Minibinder variants against a BrnT family toxin

A valine on a loop distinguishes this site on a BrnT family toxin from Alphaproteobacteria. It borders a hydrophobic patch flanked by a glutamine and an arginine. Every structure and binding outcome here is computed, and none has been measured.

Target: MKIGFDEAKSERNRRERGFGFELAYQFDFETAVIVPDDRCNYGEERSRAFGRIVGLPFCVVFTMRSGVLRVISMRRVHIKEAKAHGI

Starting binder, 66 residues: DEEEEEELEGYSIEEQIMIRALKKIARFMKAGDYERMERYAEKYKKFNGALFDKYYERVMKKVLAQ

Computed backbone of the complex, before any changes:
């Protein structure tokens, strides 16, 4: 699977949350619960994937472009939220 | 799980991920599942080779001694 992302956004995530978007390479998309992300007008369809990296829950906001999964944002998910999304 | 989360309190998230990954690698090795062991080792060494090298011996020694 090919993954892409904006370097500046990834570096901002690293400063704010302690990890960059390259962590998405470790995310288990095959078992993730994926829902549409229709919170705002994006001009392009986005999805939220709730899943895990070695048992730790994360949420990845992404879009598909020409066979490449583009990471838009990524954050940790706490146990209560993970259970609410069935992961 | 909850006990593992408490054990790893104070580590950065990337360190927590690496230590968890190395525990999985050691468990695959003990189970004789060398295909998964090698796949995970390659994946996580590529993720962060410095952290992989930093924690490898400690985690392997701990898990394999059990």
């Amino acid at each position: 699977m090919k993954i892409g992302f904006d370097e500046a956004k990834s570096e901002r995530n690293r400063r704010e949350r302690g990890f960059g978007f390259e962590l998405a390479y470790q995310f288990d998309f095959e078992t993730a619960v994926i829902v549409p992300d229709d919170r705002c007008n994006y001009g392009e369809e986005r999805s939220r994937a709730f899943g895990r990296i070695v048992g730790l829950p994360f949420c990845v906001v992404f879009t598909m472009r020409s066979g490449v999964l583009r990471v838009i944002s990524m954050r940790r998910v706490h146990i209560k939220e993970a259970k609410a999304h069935g992961i | 799980d909850e006990e593992e989360e408490e054990e790893l309190e104070g580590y950065s998230i990337e360190e927590q991920i690496m230590i968890r990954a190395l525990k999985k690698i050691a468990r695959f090795m003990k189970a004789g599942d060398y295909e998964r062991m090698e796949r995970y080792a390659e994946k996580y060494k590529k993720f962060n080779g410095a952290l992989f090298d930093k924690y490898y011996e400690r985690v392997m020694k701990k898990v394999l001694a059990q």

That valine is target V54, and the patch includes F19, L23, I53, L56 and F58. Binder helix 2 lays I13, I17 and R20 across it, while E14 forms a salt bridge with target R14. On helix 3, binder K43, Y44 and F47 meet target Q26. The starting binder is the first lead, and each variant is built on and compared with the current lead.

1. E5D, I17T, Y44L and F47S sharply reduce predicted binding. No reliable pose emerges. In the lead, binder I17 rests on target L23, I53, V54 and F58, and both aromatics lie against target Q26. Smaller, partly polar replacements probably cover this surface poorly.

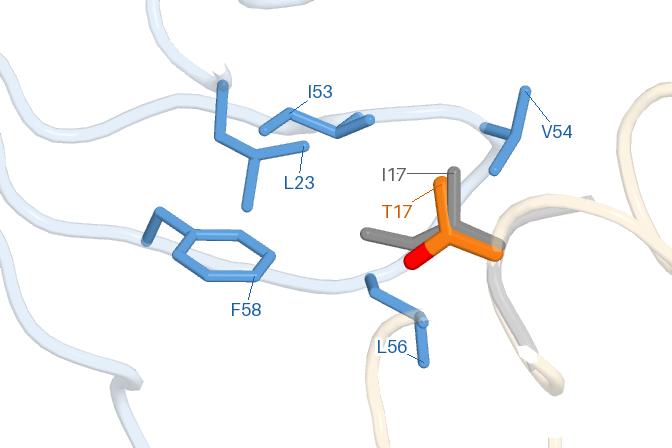
Binder I17T overlaid on the earlier pose near target L23, I53 and V54, with the old side chain gray, the new one orange and target residues blue. These views use one predicted model apiece and draw its polar contacts as dashes; the description keeps to bonds found in a majority of the models.

2. With E5W, I13W, R20W and A21L, the modelled interface deteriorates badly. The binder cannot be placed with confidence. Tryptophan may be too bulky for the spot I13 fills among target F19, F58 and R76, and binder R20 had been hydrogen bonding to the target V54 backbone.

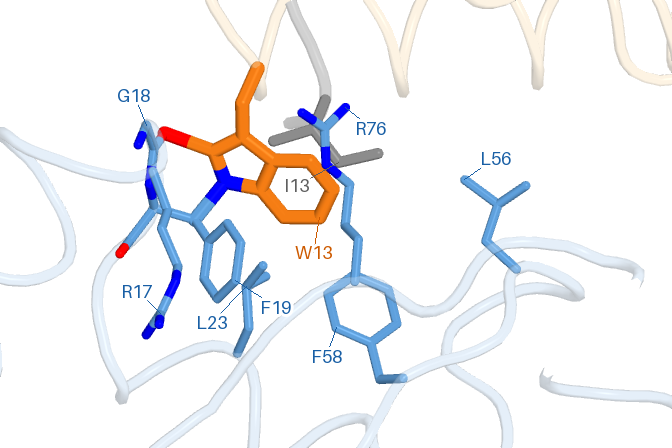
Binder I13W with target F19, F58 and R76.

3. Q16R, I17F, K24R and F47W leave predicted binding greatly reduced. The pose is uncertain. Phenylalanine could crowd the patch under binder I17, and R16 would add positive charge near target R76, but neither effect is isolated.

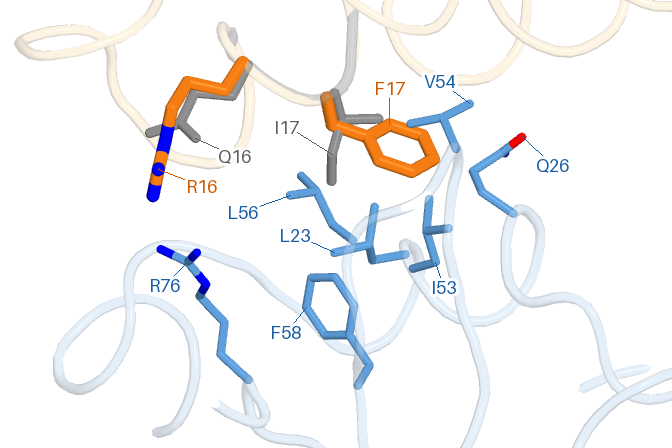
Binder I17F and Q16R overlaid on the earlier pose near target L23, F58 and R76.

4. I13T, I17V, M29I and K43R improve the modelled interface. Binder T13 keeps the packing on target F19, F58 and R76, and adds a hydrogen bond to R76, as does binder Q16. Binder V17 stays on target L23, I53 and V54 but leaves F58. On helix 3, R43 hydrogen bonds to target Q26, where lysine only packed, and Y44 loses target V54. Binder position 29 has no lasting contact. The new polar pairings plausibly explain the gain, and all four mutations enter the lead.

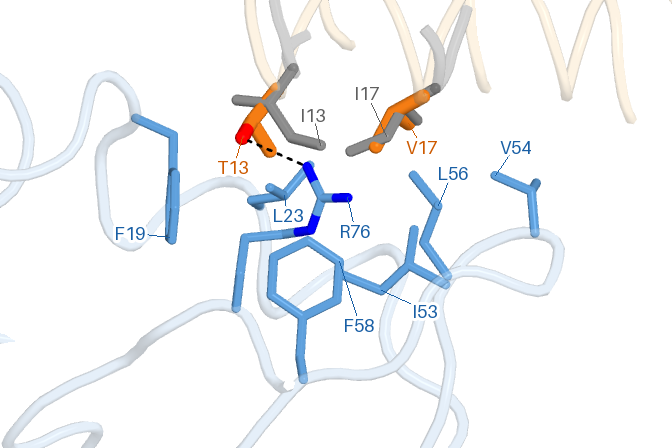
Binder I13T and I17V with target F19, L23, F58 and R76.

5. Predicted binding is steeply reduced by T13K and F47H. No dependable pose is found. Lysine would put a long, positive side chain where threonine bonds to target R76, and histidine offers target L23 a more polar partner than phenylalanine.

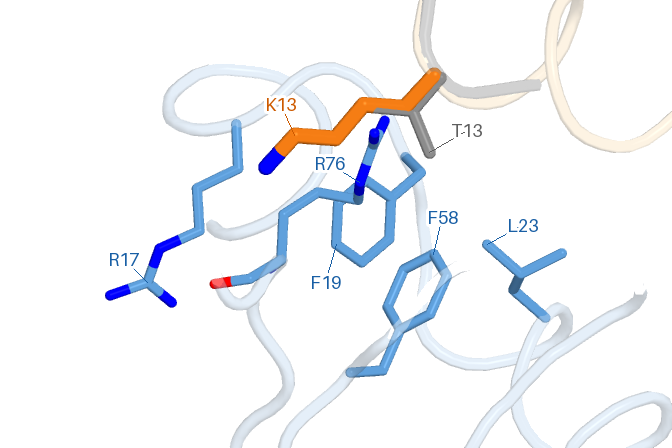
Binder T13K overlaid on the earlier pose near target F19, F58 and R76.

6. E2L, E14L, R43Y and Y44S reduce predicted binding. Binder L14 gives up the salt bridge to target R14 and the closeness to like-charged E22, keeping F19 and adding L23. Binder F47 reaches target E22, and L2 stays clear of the target. Binder Y43 packs on target Q26 without the hydrogen bond, and S44 no longer holds it, so a looser grip there may be the cost.

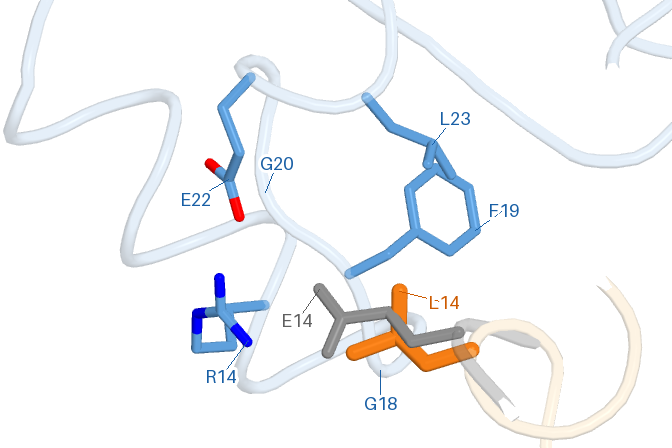
Binder E14L with target R14, F19, E22 and L23.

7. Under E2A and T13K, the modelled interface deteriorates severely. Again the placement is unreliable. Binder E2 has no stable target contact in the lead, so lysine beside target R76 is the likelier cause, consistent with variant 5.

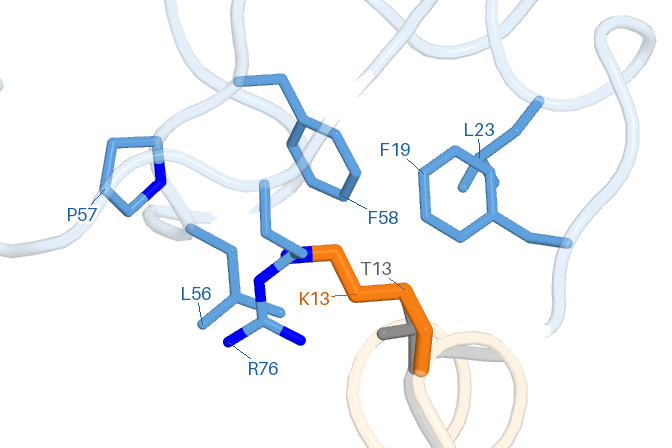
Binder T13K overlaid on the earlier pose near target F19, L56 and R76.

8. E2D, R20T, Y44Q and F47L greatly reduce predicted binding. Binder T20 still touches target V54 but loses its backbone hydrogen bond and L56, probably for lack of reach. Binder L47 shifts from target L23 to Q26, Q44 only grazes Q26, and R43 stops bonding to it. A faint contact from binder D2 to target I79 offers little in return.

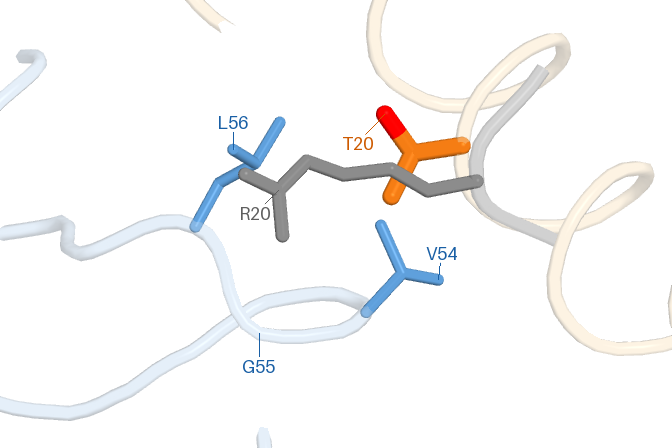
Binder R20T with target V54, G55 and L56.

9. The modelled interface deteriorates markedly with T13F, E14D, R43T and F47L. No pose is convincing. Phenylalanine cannot reproduce the hydrogen bond from binder T13 to target R76, and threonine may be too short to replace binder R43 at target Q26.

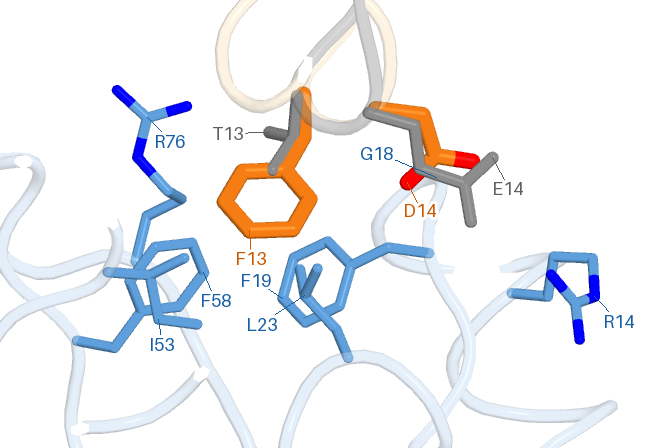
Binder T13F and E14D overlaid on the earlier pose near target R14, F19 and R76.

10. With E14L and R58G, predicted binding is improved. Binder L14 again packs on target F19 and L23, while binder Y44 regains target V54 and F47 reaches target E22. Binder position 58, on helix 4, has no steady contact before or after. Hydrophobic cover and relief from repulsion by target E22 seem to outweigh the lost salt bridge, which suggests the other mutations hurt variant 6. Both changes are carried forward.

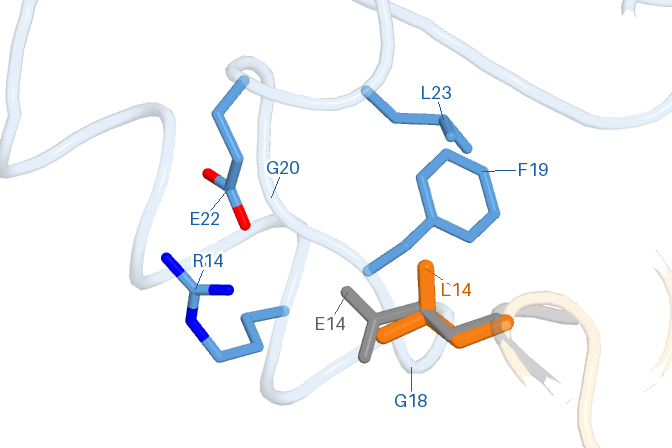
Binder E14L with target R14, F19, E22 and L23.

11. E2Y, E5D, Q16L and R43Y make the modelled interface deteriorate sharply. Binder Y43 preserves both the hydrogen bond and the packing at target Q26, and Y44 gains a bond there. However, binder L16 cannot hydrogen bond to target R76, binder K24 and Y44 leave target V54, and F47 leaves Q26. Binder positions 2 and 5 lose faint contacts. The damage may be cumulative.

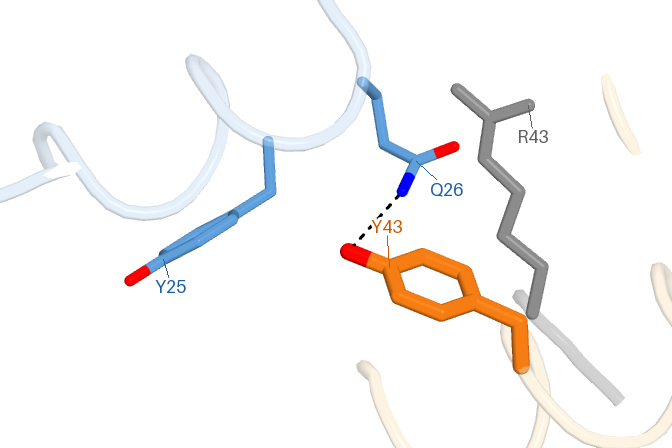
Binder R43Y with target Y25 and Q26.

12. T13I, V17I, R43K and F47R leave predicted binding much reduced. The first three restore starting residues: I17 regains target F58, but I13 lacks the bond to target R76 and K43 loses target Q26. Binder R47 bonds to Q26 while abandoning target E22 and L23. Binder K24 slips off target V54 and Y44 off Q26. New contacts from binder E2 and E5 to target I79 apparently cannot compensate.

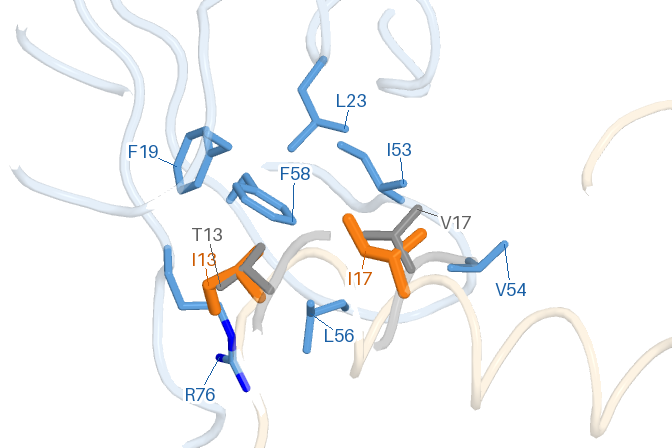
Binder V17I and T13I with target L23, F58 and R76.

13. Predicted binding is heavily reduced by E5N and V17A. The model finds no trustworthy pose. Binder E5 only brushes target R76, whereas V17 sits on target L23, I53 and V54, so a hollow left by alanine is the more plausible explanation.

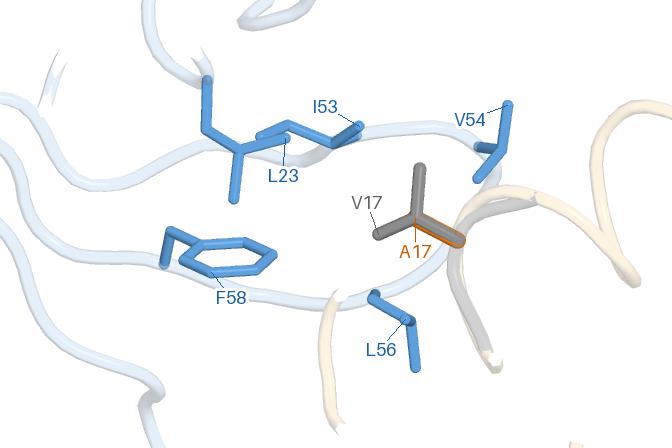
Binder V17A overlaid on the earlier pose near target L23, I53 and V54.

14. With T13N, R20F, A21D and R43A, the modelled interface deteriorates drastically. Its geometry is uncertain. The mutations replace side chains that hydrogen bond to target R76, V54 and Q26, and put a charge near hydrophobic V54. Any of these could matter.

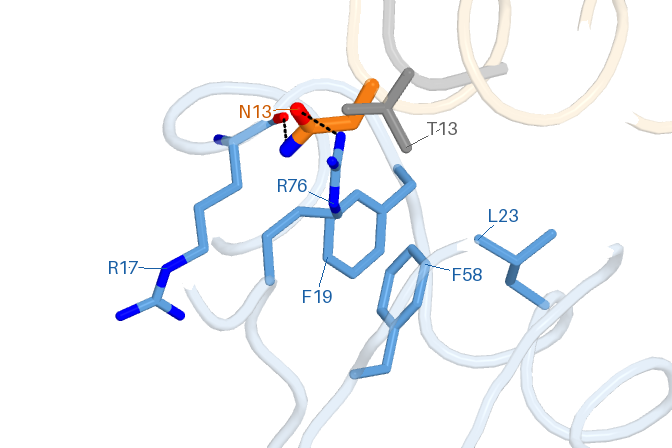
Binder T13N with target F19, F58 and R76.

15. E2G, R20K, K24Q and R43L strongly reduce predicted binding. Binder K20 packs on target V54 and L56 but lacks the backbone hydrogen bond, and L43 likewise packs on target Q26 without bonding. Binder Q24 leaves target V54, and G2 loses a slight touch on target K83. Packing also lapses between binder T13 and target R76, and between binder F47 and target Q26. Similar packing seems a poor substitute for the arginines' hydrogen bonds.

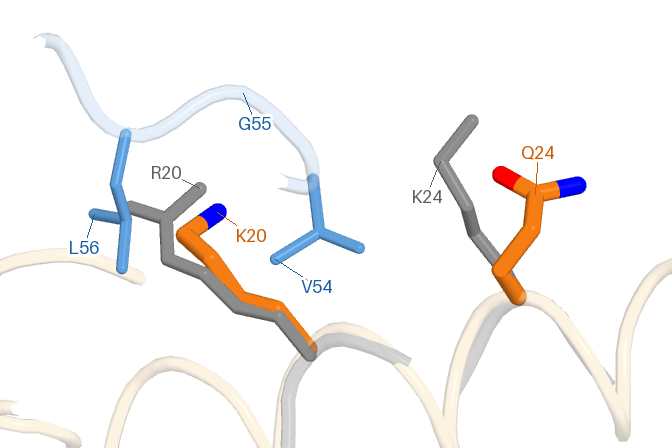
Binder R20K and K24Q with target V54, G55 and L56.

16. The modelled interface improves with E4L and Y40W. Binder W40 reaches target V54, which tyrosine did not steadily contact, while binder K24 and Y44 come away from it. The broad indole ring may cover the valine better, although L4, which has no lasting target contact, could help indirectly. Both join the current lead.

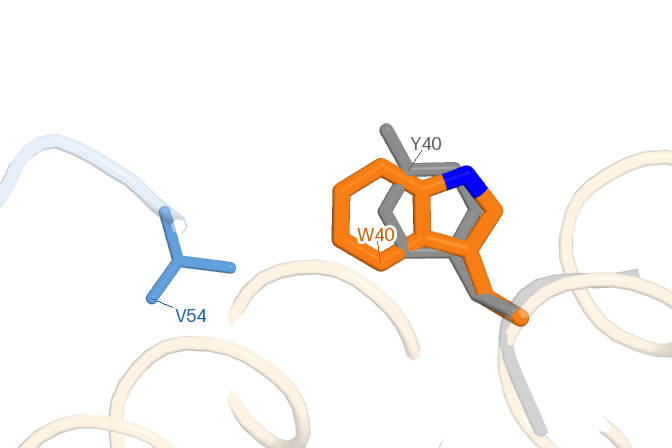
Binder Y40W with target V54.

17. E5F and A21K leave predicted binding far reduced. No pose can be trusted. Binder E5 packs on target I79 in the lead, and A21 just touches target V54. Larger residues could crowd either spot, but the contacts do not settle the cause.

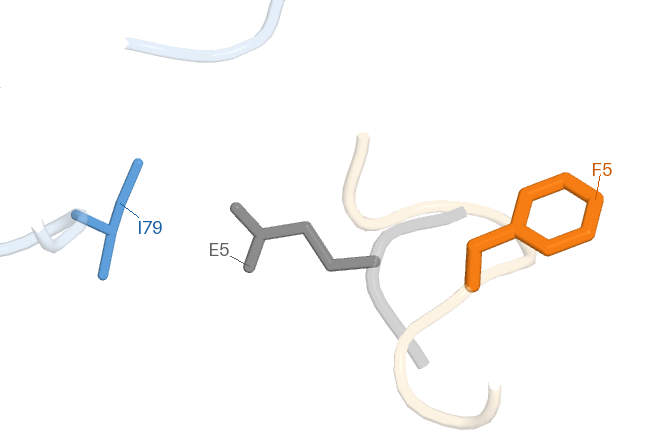
Binder E5F with target I79.

Variant 16 is the best overall, with a confidently modelled interface and greatly improved predicted binding over the start. It carries E4L, I13T, E14L, I17V, M29I, Y40W, K43R and R58G.

Final binder: DEELEEELEGYSTLEQVMIRALKKIARFIKAGDYERMERWAERYKKFNGALFDKYYEGVMKKVLAQ

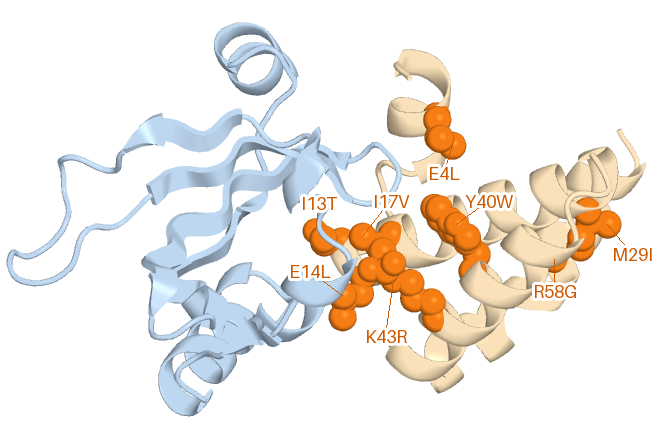
The final complex, with the target pale blue, the binder pale orange and side chains that differ from the start as orange spheres.

The predictions favor close-fitting hydrophobic cover edged with hydrogen bonds, though no mutation is tested alone. On binder helix 2, they favor compact threonine at 13 and glutamine at 16 for target R76, leucine at 14 for target F19 and L23, and valine at 17 for target L23, I53 and V54. Arginine at binder 20 reaches the target V54 backbone. On helix 3, they favor tryptophan at 40 over target V54, arginine at 43 and tyrosine at 44 against target Q26, and phenylalanine at 47 across target E22, L23 and Q26. They weigh against positive charge or bulk at binder 13, very small, polar or aromatic residues at 17, enlarging A21, and giving up R20, F47 or the hydrogen bonds to target R76 and Q26.